# Editing a helical minibinder against a DUF4065 domain-containing protein

The target, a DUF4065 domain-containing protein from Bacillota, or possibly one domain of it: MSKQYTAMDIANYFIHYNNYRRMENGDDLISNNKMQRLLYYAQGAMLALKNKKLFDDDICAFHYGPAVESVYNEFSKYDAGINKRINNDDLVIDDKTASLLEKVYETFGQFSAGKLTEMSQKEKPFIQTAKCQVIDCKKIKKYFKKHYIEREKE

The starting binder, 65 residues long: SEKERILKDLREKRQLIRVFINMFKHMLKNYAGNDIEFRALARRSIAKLRKELKAVEEAMEEVRQ

The site is mostly helical. It offers nonpolar and aromatic side chains, including target Leu49, Leu100, Phe108, Phe111 and Tyr148, alongside the charges of target Lys50, Lys96 and Lys103. The binder meets it mainly with helix 1, supported by helix 2.

All structures and binding effects here are computed, not measured. Each mutant is made from the best design so far, called the reference, and compared with it.

## The aromatic site and its polar borders

Problem: Binder Tyr31 lies late in helix 1. What does Tyr31→Val do?

Solution: Predicted binding is about the same, and the starting design remains the reference. Valine still touches target Met119 but gives up tyrosine's contact with target Lys122 and hydrogen bond to target Tyr143. Those interactions appear dispensable here.

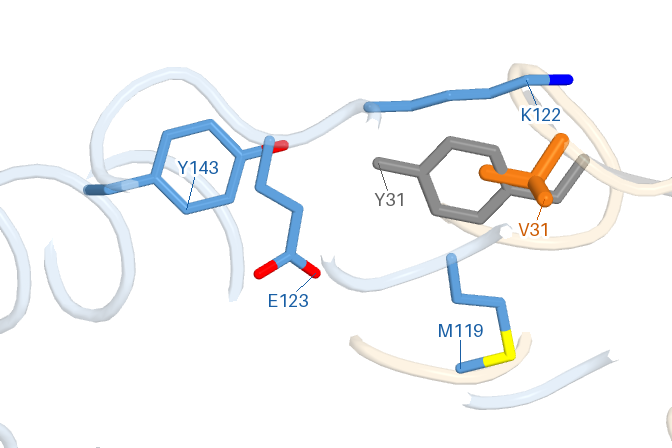
Binder Tyr31→Val, with the old side chain gray, the new one orange, and target Met119, Lys122, Glu123 and Tyr143 blue. These views use one predicted model apiece and draw its polar contacts as dashes; the text goes by what most predictions agree on, which may be fewer bonds.

Problem: Asp9→Phe and Glu52→Leu replace an acid on each binder helix. How does this mutant fare?

Solution: Predicted binding is weaker, so both edits are dropped. Salt bridges to target Lys96 and Lys103 disappear, while the phenylalanine finds no lasting partner and the leucine only grazes Lys103. Lost charge pairing is the likely cost, though either edit could be responsible.

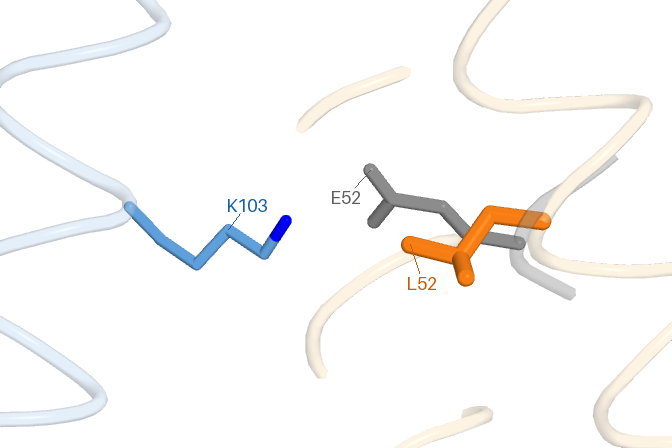
Binder Glu52→Leu beside target Lys103.

Problem: What follows when Asn22→Gln lengthens an amide in binder helix 1?

Solution: Predicted binding hardly moves, and the reference stands. Glutamine stays against target Tyr148, losing the hydrogen bond to its backbone but reaching target Glu150. The changes may offset each other.

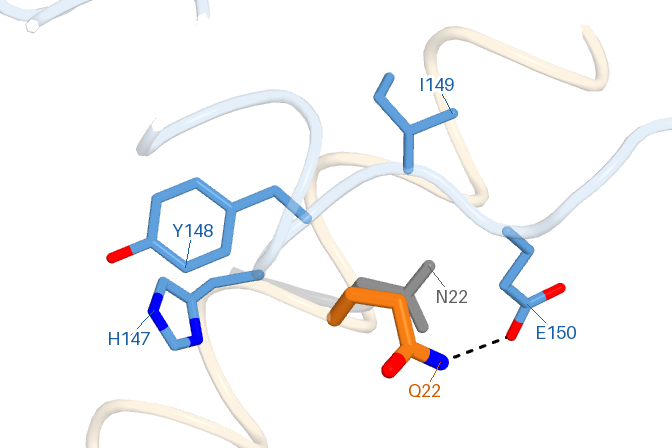
Binder Asn22→Gln with target His147, Tyr148, Ile149 and Glu150.

Problem: Leu41→Gln puts a polar side chain on binder helix 2. What is the effect?

Solution: Predicted binding is stronger, and this mutant becomes the reference. Leucine rests on target Gln110 and Phe111, whereas glutamine keeps only Phe111, which does not explain the gain. Later models show it hydrogen bonding to the target Gln110 backbone, a possible contribution.

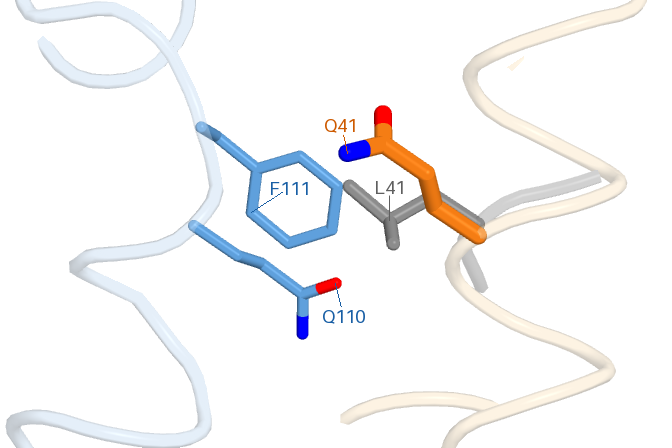
Binder Leu41→Gln beside target Gln110 and Phe111.

Problem: Binder Lys8, in helix 1, starts out near the like charge of target Lys96. Does Lys8→Glu matter?

Solution: Predicted binding is essentially unchanged, so lysine stays. Reversing the charge could in principle relieve repulsion, but neither side chain holds a contact with the target.

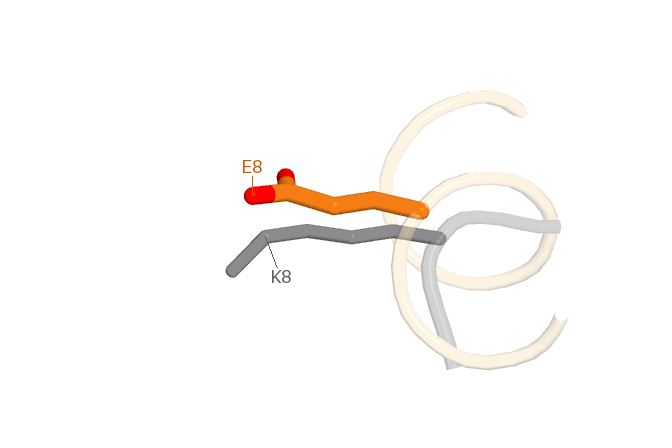
Binder Lys8→Glu, with no target residue close enough to draw.

## The nonpolar center

Problem: In binder helix 1, Val19→Phe adds a ring and Phe24→Leu removes one. What is the net result?

Solution: The pair gives stronger predicted binding and joins the reference. Binder Phe19 keeps valine's contacts with target Leu49 and Ile149 and adds target Ala45, Ala48 and Tyr148. Binder Leu24 covers target Thr107 and Phe111, as the ring did. Fuller packing at position 19 is a plausible cause, but neither edit is tested alone.

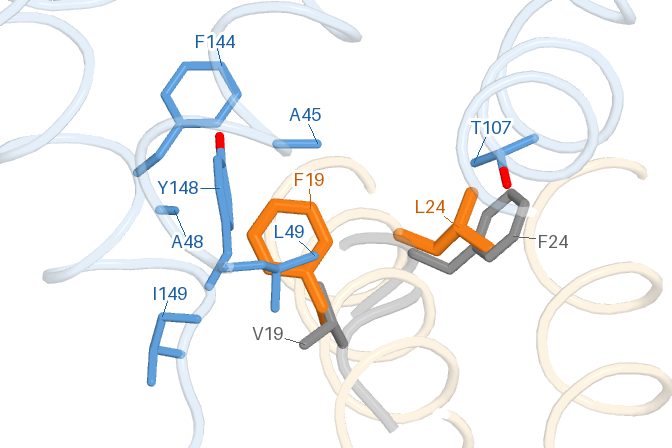
Binder Val19→Phe and Phe24→Leu among target Ala45, Ala48, Leu49, Thr107, Tyr148 and Ile149.

Problem: Phe20→Tyr adds a hydroxyl in binder helix 1. How does the prediction respond?

Solution: Predicted binding is far weaker, and phenylalanine is retained. Both rings lie against target Lys103, Val104, Thr107 and Phe108, but tyrosine replaces packing on target Leu100 with a hydrogen bond to its backbone. Burying a hydroxyl in this largely nonpolar pocket probably costs more than the bond repays.

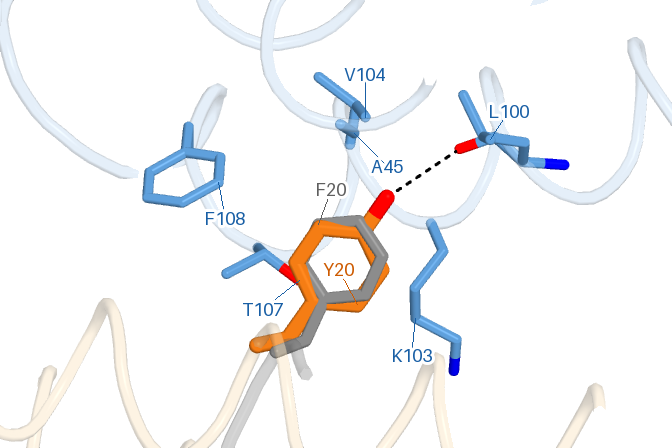
Binder Phe20→Tyr with target Leu100, Lys103, Val104, Thr107 and Phe108.

Problem: What comes of Ala42→Glu in binder helix 2?

Solution: The mutant has weaker predicted binding and is set aside. Alanine just brushes target Phe111, while glutamate lies against it. The extra contact brings an acid beside a nonpolar ring, which is probably unfavorable.

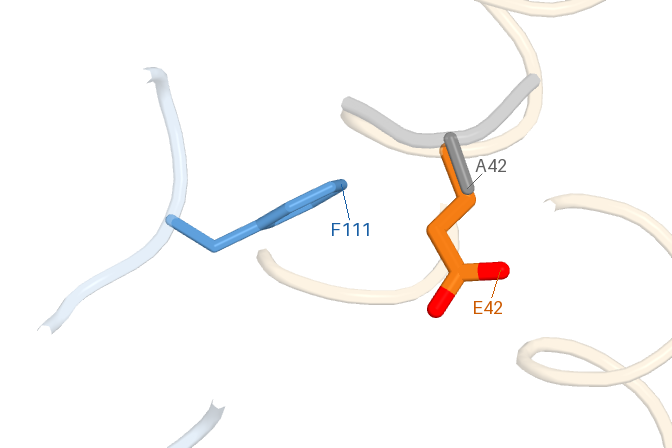
Binder Ala42→Glu beside target Phe111.

Problem: Met23→Ala shortens one side chain of binder helix 1, and His26→Phe makes another less polar. What happens?

Solution: Predicted binding becomes stronger, and both edits are carried forward. Alanine keeps target Tyr148 but loses methionine's reach to target Tyr41, Phe108 and Phe144. Phenylalanine trades histidine's hydrogen bond to target Tyr143 for packing, and still meets target His147 and Tyr148. A nonpolar ring may suit this aromatic cluster, although the two contributions cannot be separated.

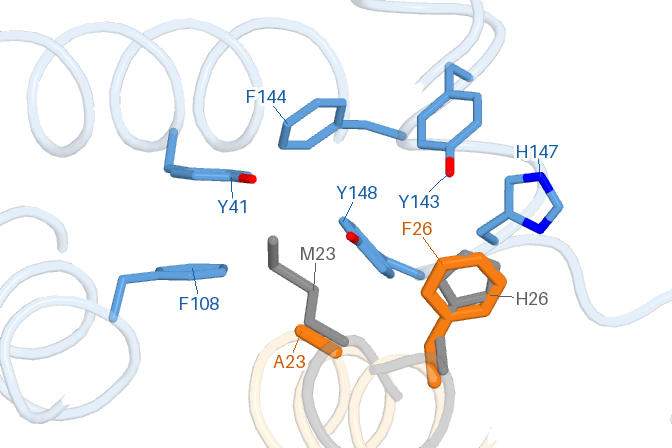
Binder Met23→Ala and His26→Phe with target Tyr41, Phe108, Tyr143, Phe144, His147 and Tyr148.

## Around target Met119 and Phe111

Problem: How does the binder fare with Tyr31→Arg in helix 1 and Phe38→Tyr in helix 2?

Solution: Predicted binding is weaker, leaving the reference as it is. Arginine keeps only target Met119, losing target Lys122 and the hydrogen bonds to target Lys115 and Tyr143. The new tyrosine holds target Phe111 but not Lys115. Since valine at 31 sheds similar contacts harmlessly, the cause may be the added charge near target lysines, or the edit at 38.

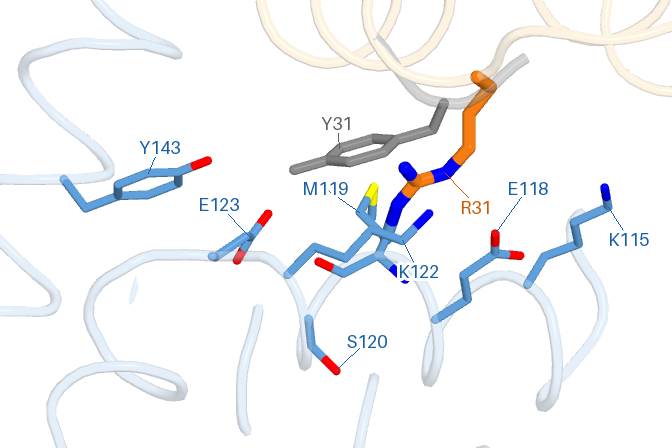
Binder Tyr31→Arg near target Lys115, Met119, Lys122 and Tyr143.

Problem: Phe26→Arg in binder helix 1 comes with Ala42→Pro in helix 2. What is the outcome?

Solution: Weaker predicted binding means neither edit is kept. Arginine retains the ring's partners, adding hydrogen bonds to them and a salt bridge to target Glu123, while proline settles against target Gln110 and Phe111. However, binder Asp9 and Glu12 lose their salt bridges to target Lys96. Proline may strain its helix, or arginine may be costly to bury.

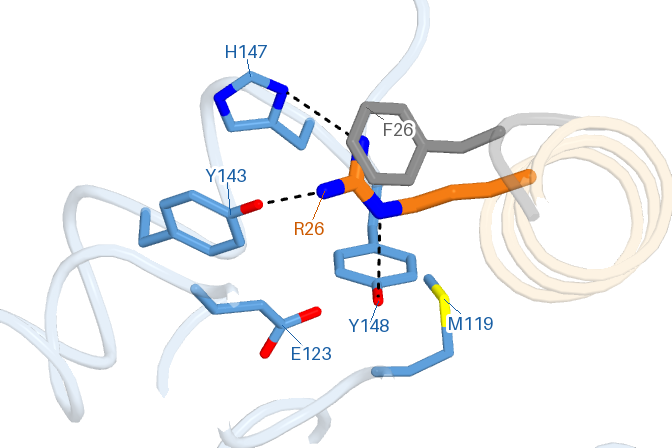
Binder Phe26→Arg with target Met119, Glu123, Tyr143, His147 and Tyr148.

## Around target Leu49 and Leu100

Problem: Gln15→Glu turns an amide in binder helix 1 into an acid. Does it register?

Solution: Predicted binding stays level, and glutamine remains. Its contact with target Leu49 fades to a light touch with glutamate, suggesting that this contact contributes little.

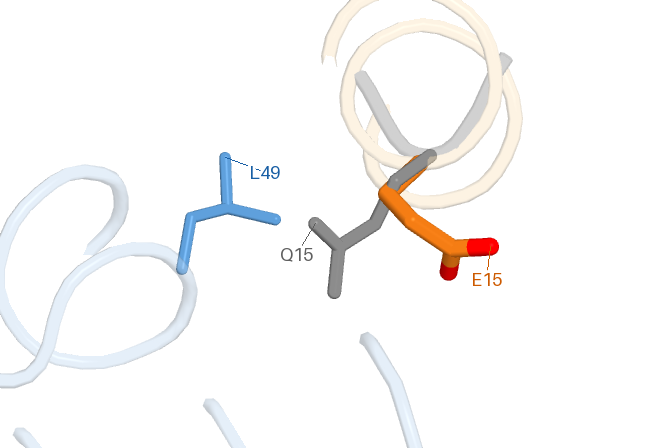
Binder Gln15→Glu beside target Leu49.

Problem: Leu16→Phe and Phe19→Tyr enlarge two side chains of binder helix 1. What results?

Solution: Predicted binding is much the same, so the reference holds. Binder Phe16 keeps target Leu100 and exchanges target Lys103 for Leu49 and Lys50. Binder Tyr19 preserves the old ring's contacts and adds target Ala48. This region seems to accept extra bulk without rewarding it.

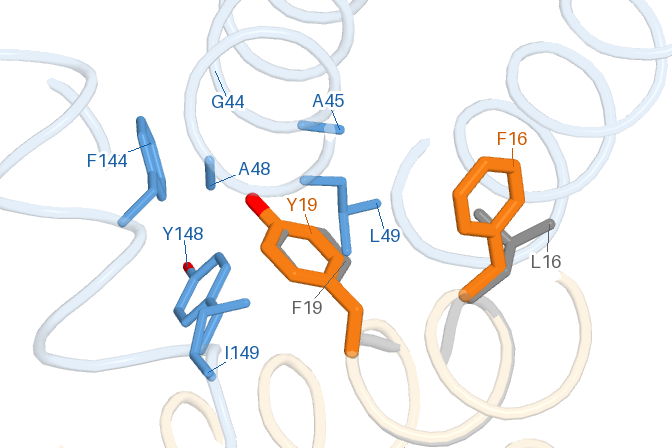
Binder Leu16→Phe and Phe19→Tyr with target Ala45, Ala48, Leu49, Tyr148 and Ile149.

Problem: What if Phe20→Ala and Ala23→Gly trim binder helix 1?

Solution: Predicted binding is about unchanged, and the edits are not adopted. Binder Ala20 keeps target Lys103 and Thr107 but loses Leu100, Val104 and Phe108, and glycine scarcely reaches target Tyr148. New contacts, binder Phe19 with target Phe108 and binder Asp35 with target Lys115, may compensate.

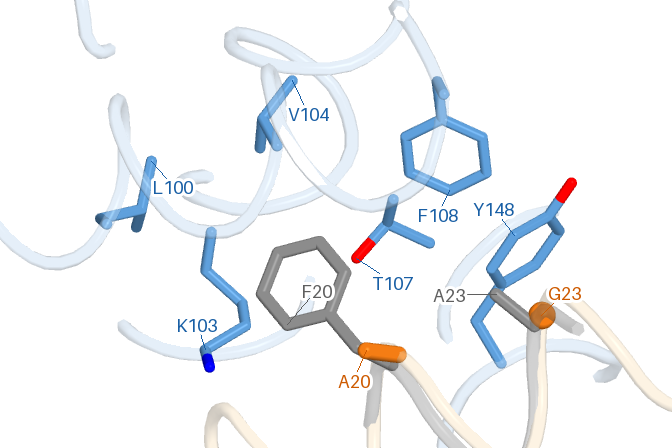
Binder Phe20→Ala and Ala23→Gly with target Leu100, Lys103, Val104, Thr107, Phe108 and Tyr148.

Problem: Arg5→Glu reverses a charge early in binder helix 1. What does it do?

Solution: There is no appreciable change in predicted binding, and arginine stays. Neither residue engages the target consistently, which probably explains the indifference.

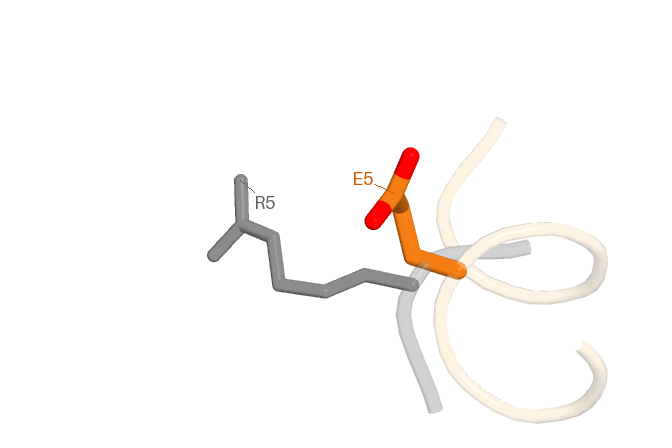
Binder Arg5→Glu, with no target residue near enough to show.

Problem: How does Phe19→Tyr perform alongside Phe20→Glu in binder helix 1?

Solution: Predicted binding is weaker, and the pair is discarded. Tyrosine keeps the contacts at 19. Glutamate hydrogen bonds to target Thr107 but leaves target Leu100, Val104 and Phe108. The alanine mutant loses those too without a net penalty, so the acid itself is the likelier problem.

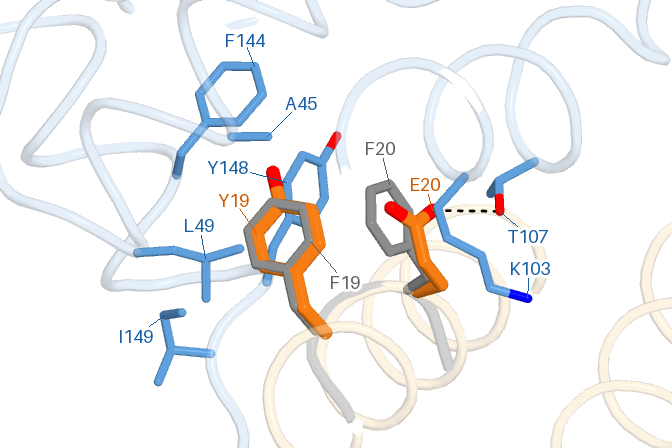
Binder Phe19→Tyr and Phe20→Glu with target Ala45, Leu49, Lys103, Thr107 and Tyr148.

Problem: What do Phe20→Asp in binder helix 1 and Gln41→Lys in helix 2 do together?

Solution: They make predicted binding weaker and are left out. Lysine reproduces glutamine's contacts with target Phe111 and the Gln110 backbone. Aspartate, like glutamate, bonds to target Thr107 and gives up target Leu100, Val104 and Phe108. This again suggests that polarity suits position 20 poorly, though the lysine may share the blame.

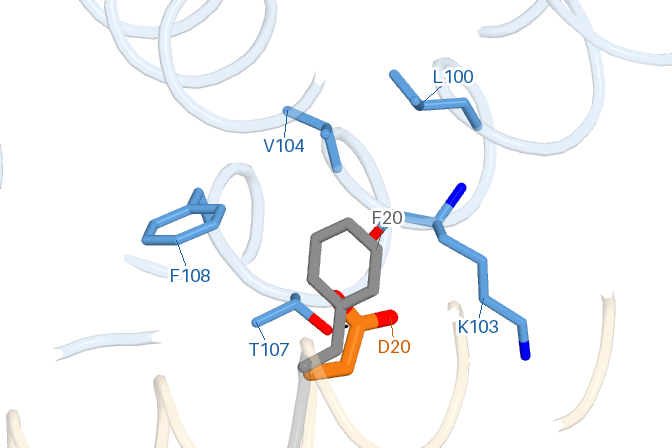
Binder Phe20→Asp with target Leu100, Lys103, Val104, Thr107 and Phe108.

## The whole interface

The best design carries Val19→Phe, Met23→Ala, Phe24→Leu, His26→Phe and Leu41→Gln. Its predicted binding is far stronger than the starting binder's, and its interface is modelled with confidence.

Its sequence: SEKERILKDLREKRQLIRFFINALKFMLKNYAGNDIEFRAQARRSIAKLRKELKAVEEAMEEVRQ

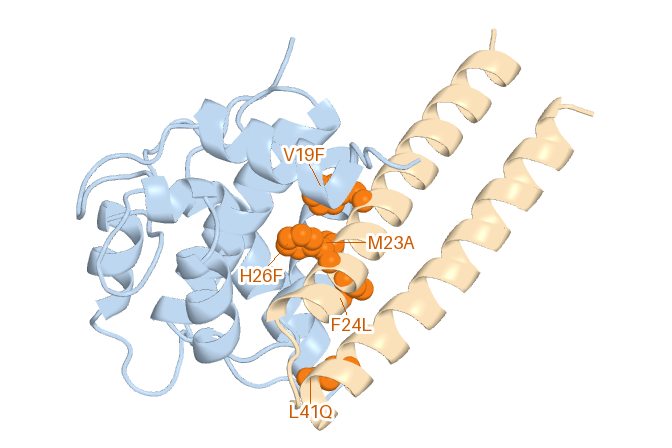
The final complex, with the target pale blue, the binder pale orange, and side chains that differ from the start as orange spheres.

The predictions favor a nonpolar face on binder helix 1: phenylalanine at 19 against target Leu49 and Ile149, leucine at 24 and methionine at 27 against target Phe111, and phenylalanine at 26, paired with alanine at 23, against target Tyr148. Binder position 20 is best kept nonpolar, with phenylalanine filling the pocket, although alanine is tolerated alongside glycine at 23. Around this face, they favor glutamine at binder 41 and, judging from one paired mutant, acids at 9 and 52 opposite target lysines.

Binder positions 5, 8, 15 and 22 tolerate the edits tried. The predictions argue most firmly against tyrosine at 20, and also against glutamate at 42. With less certainty, because the edits come in pairs, they disfavor acids at 20, arginine at 26 with proline at 42, and arginine at 31 with tyrosine at 38.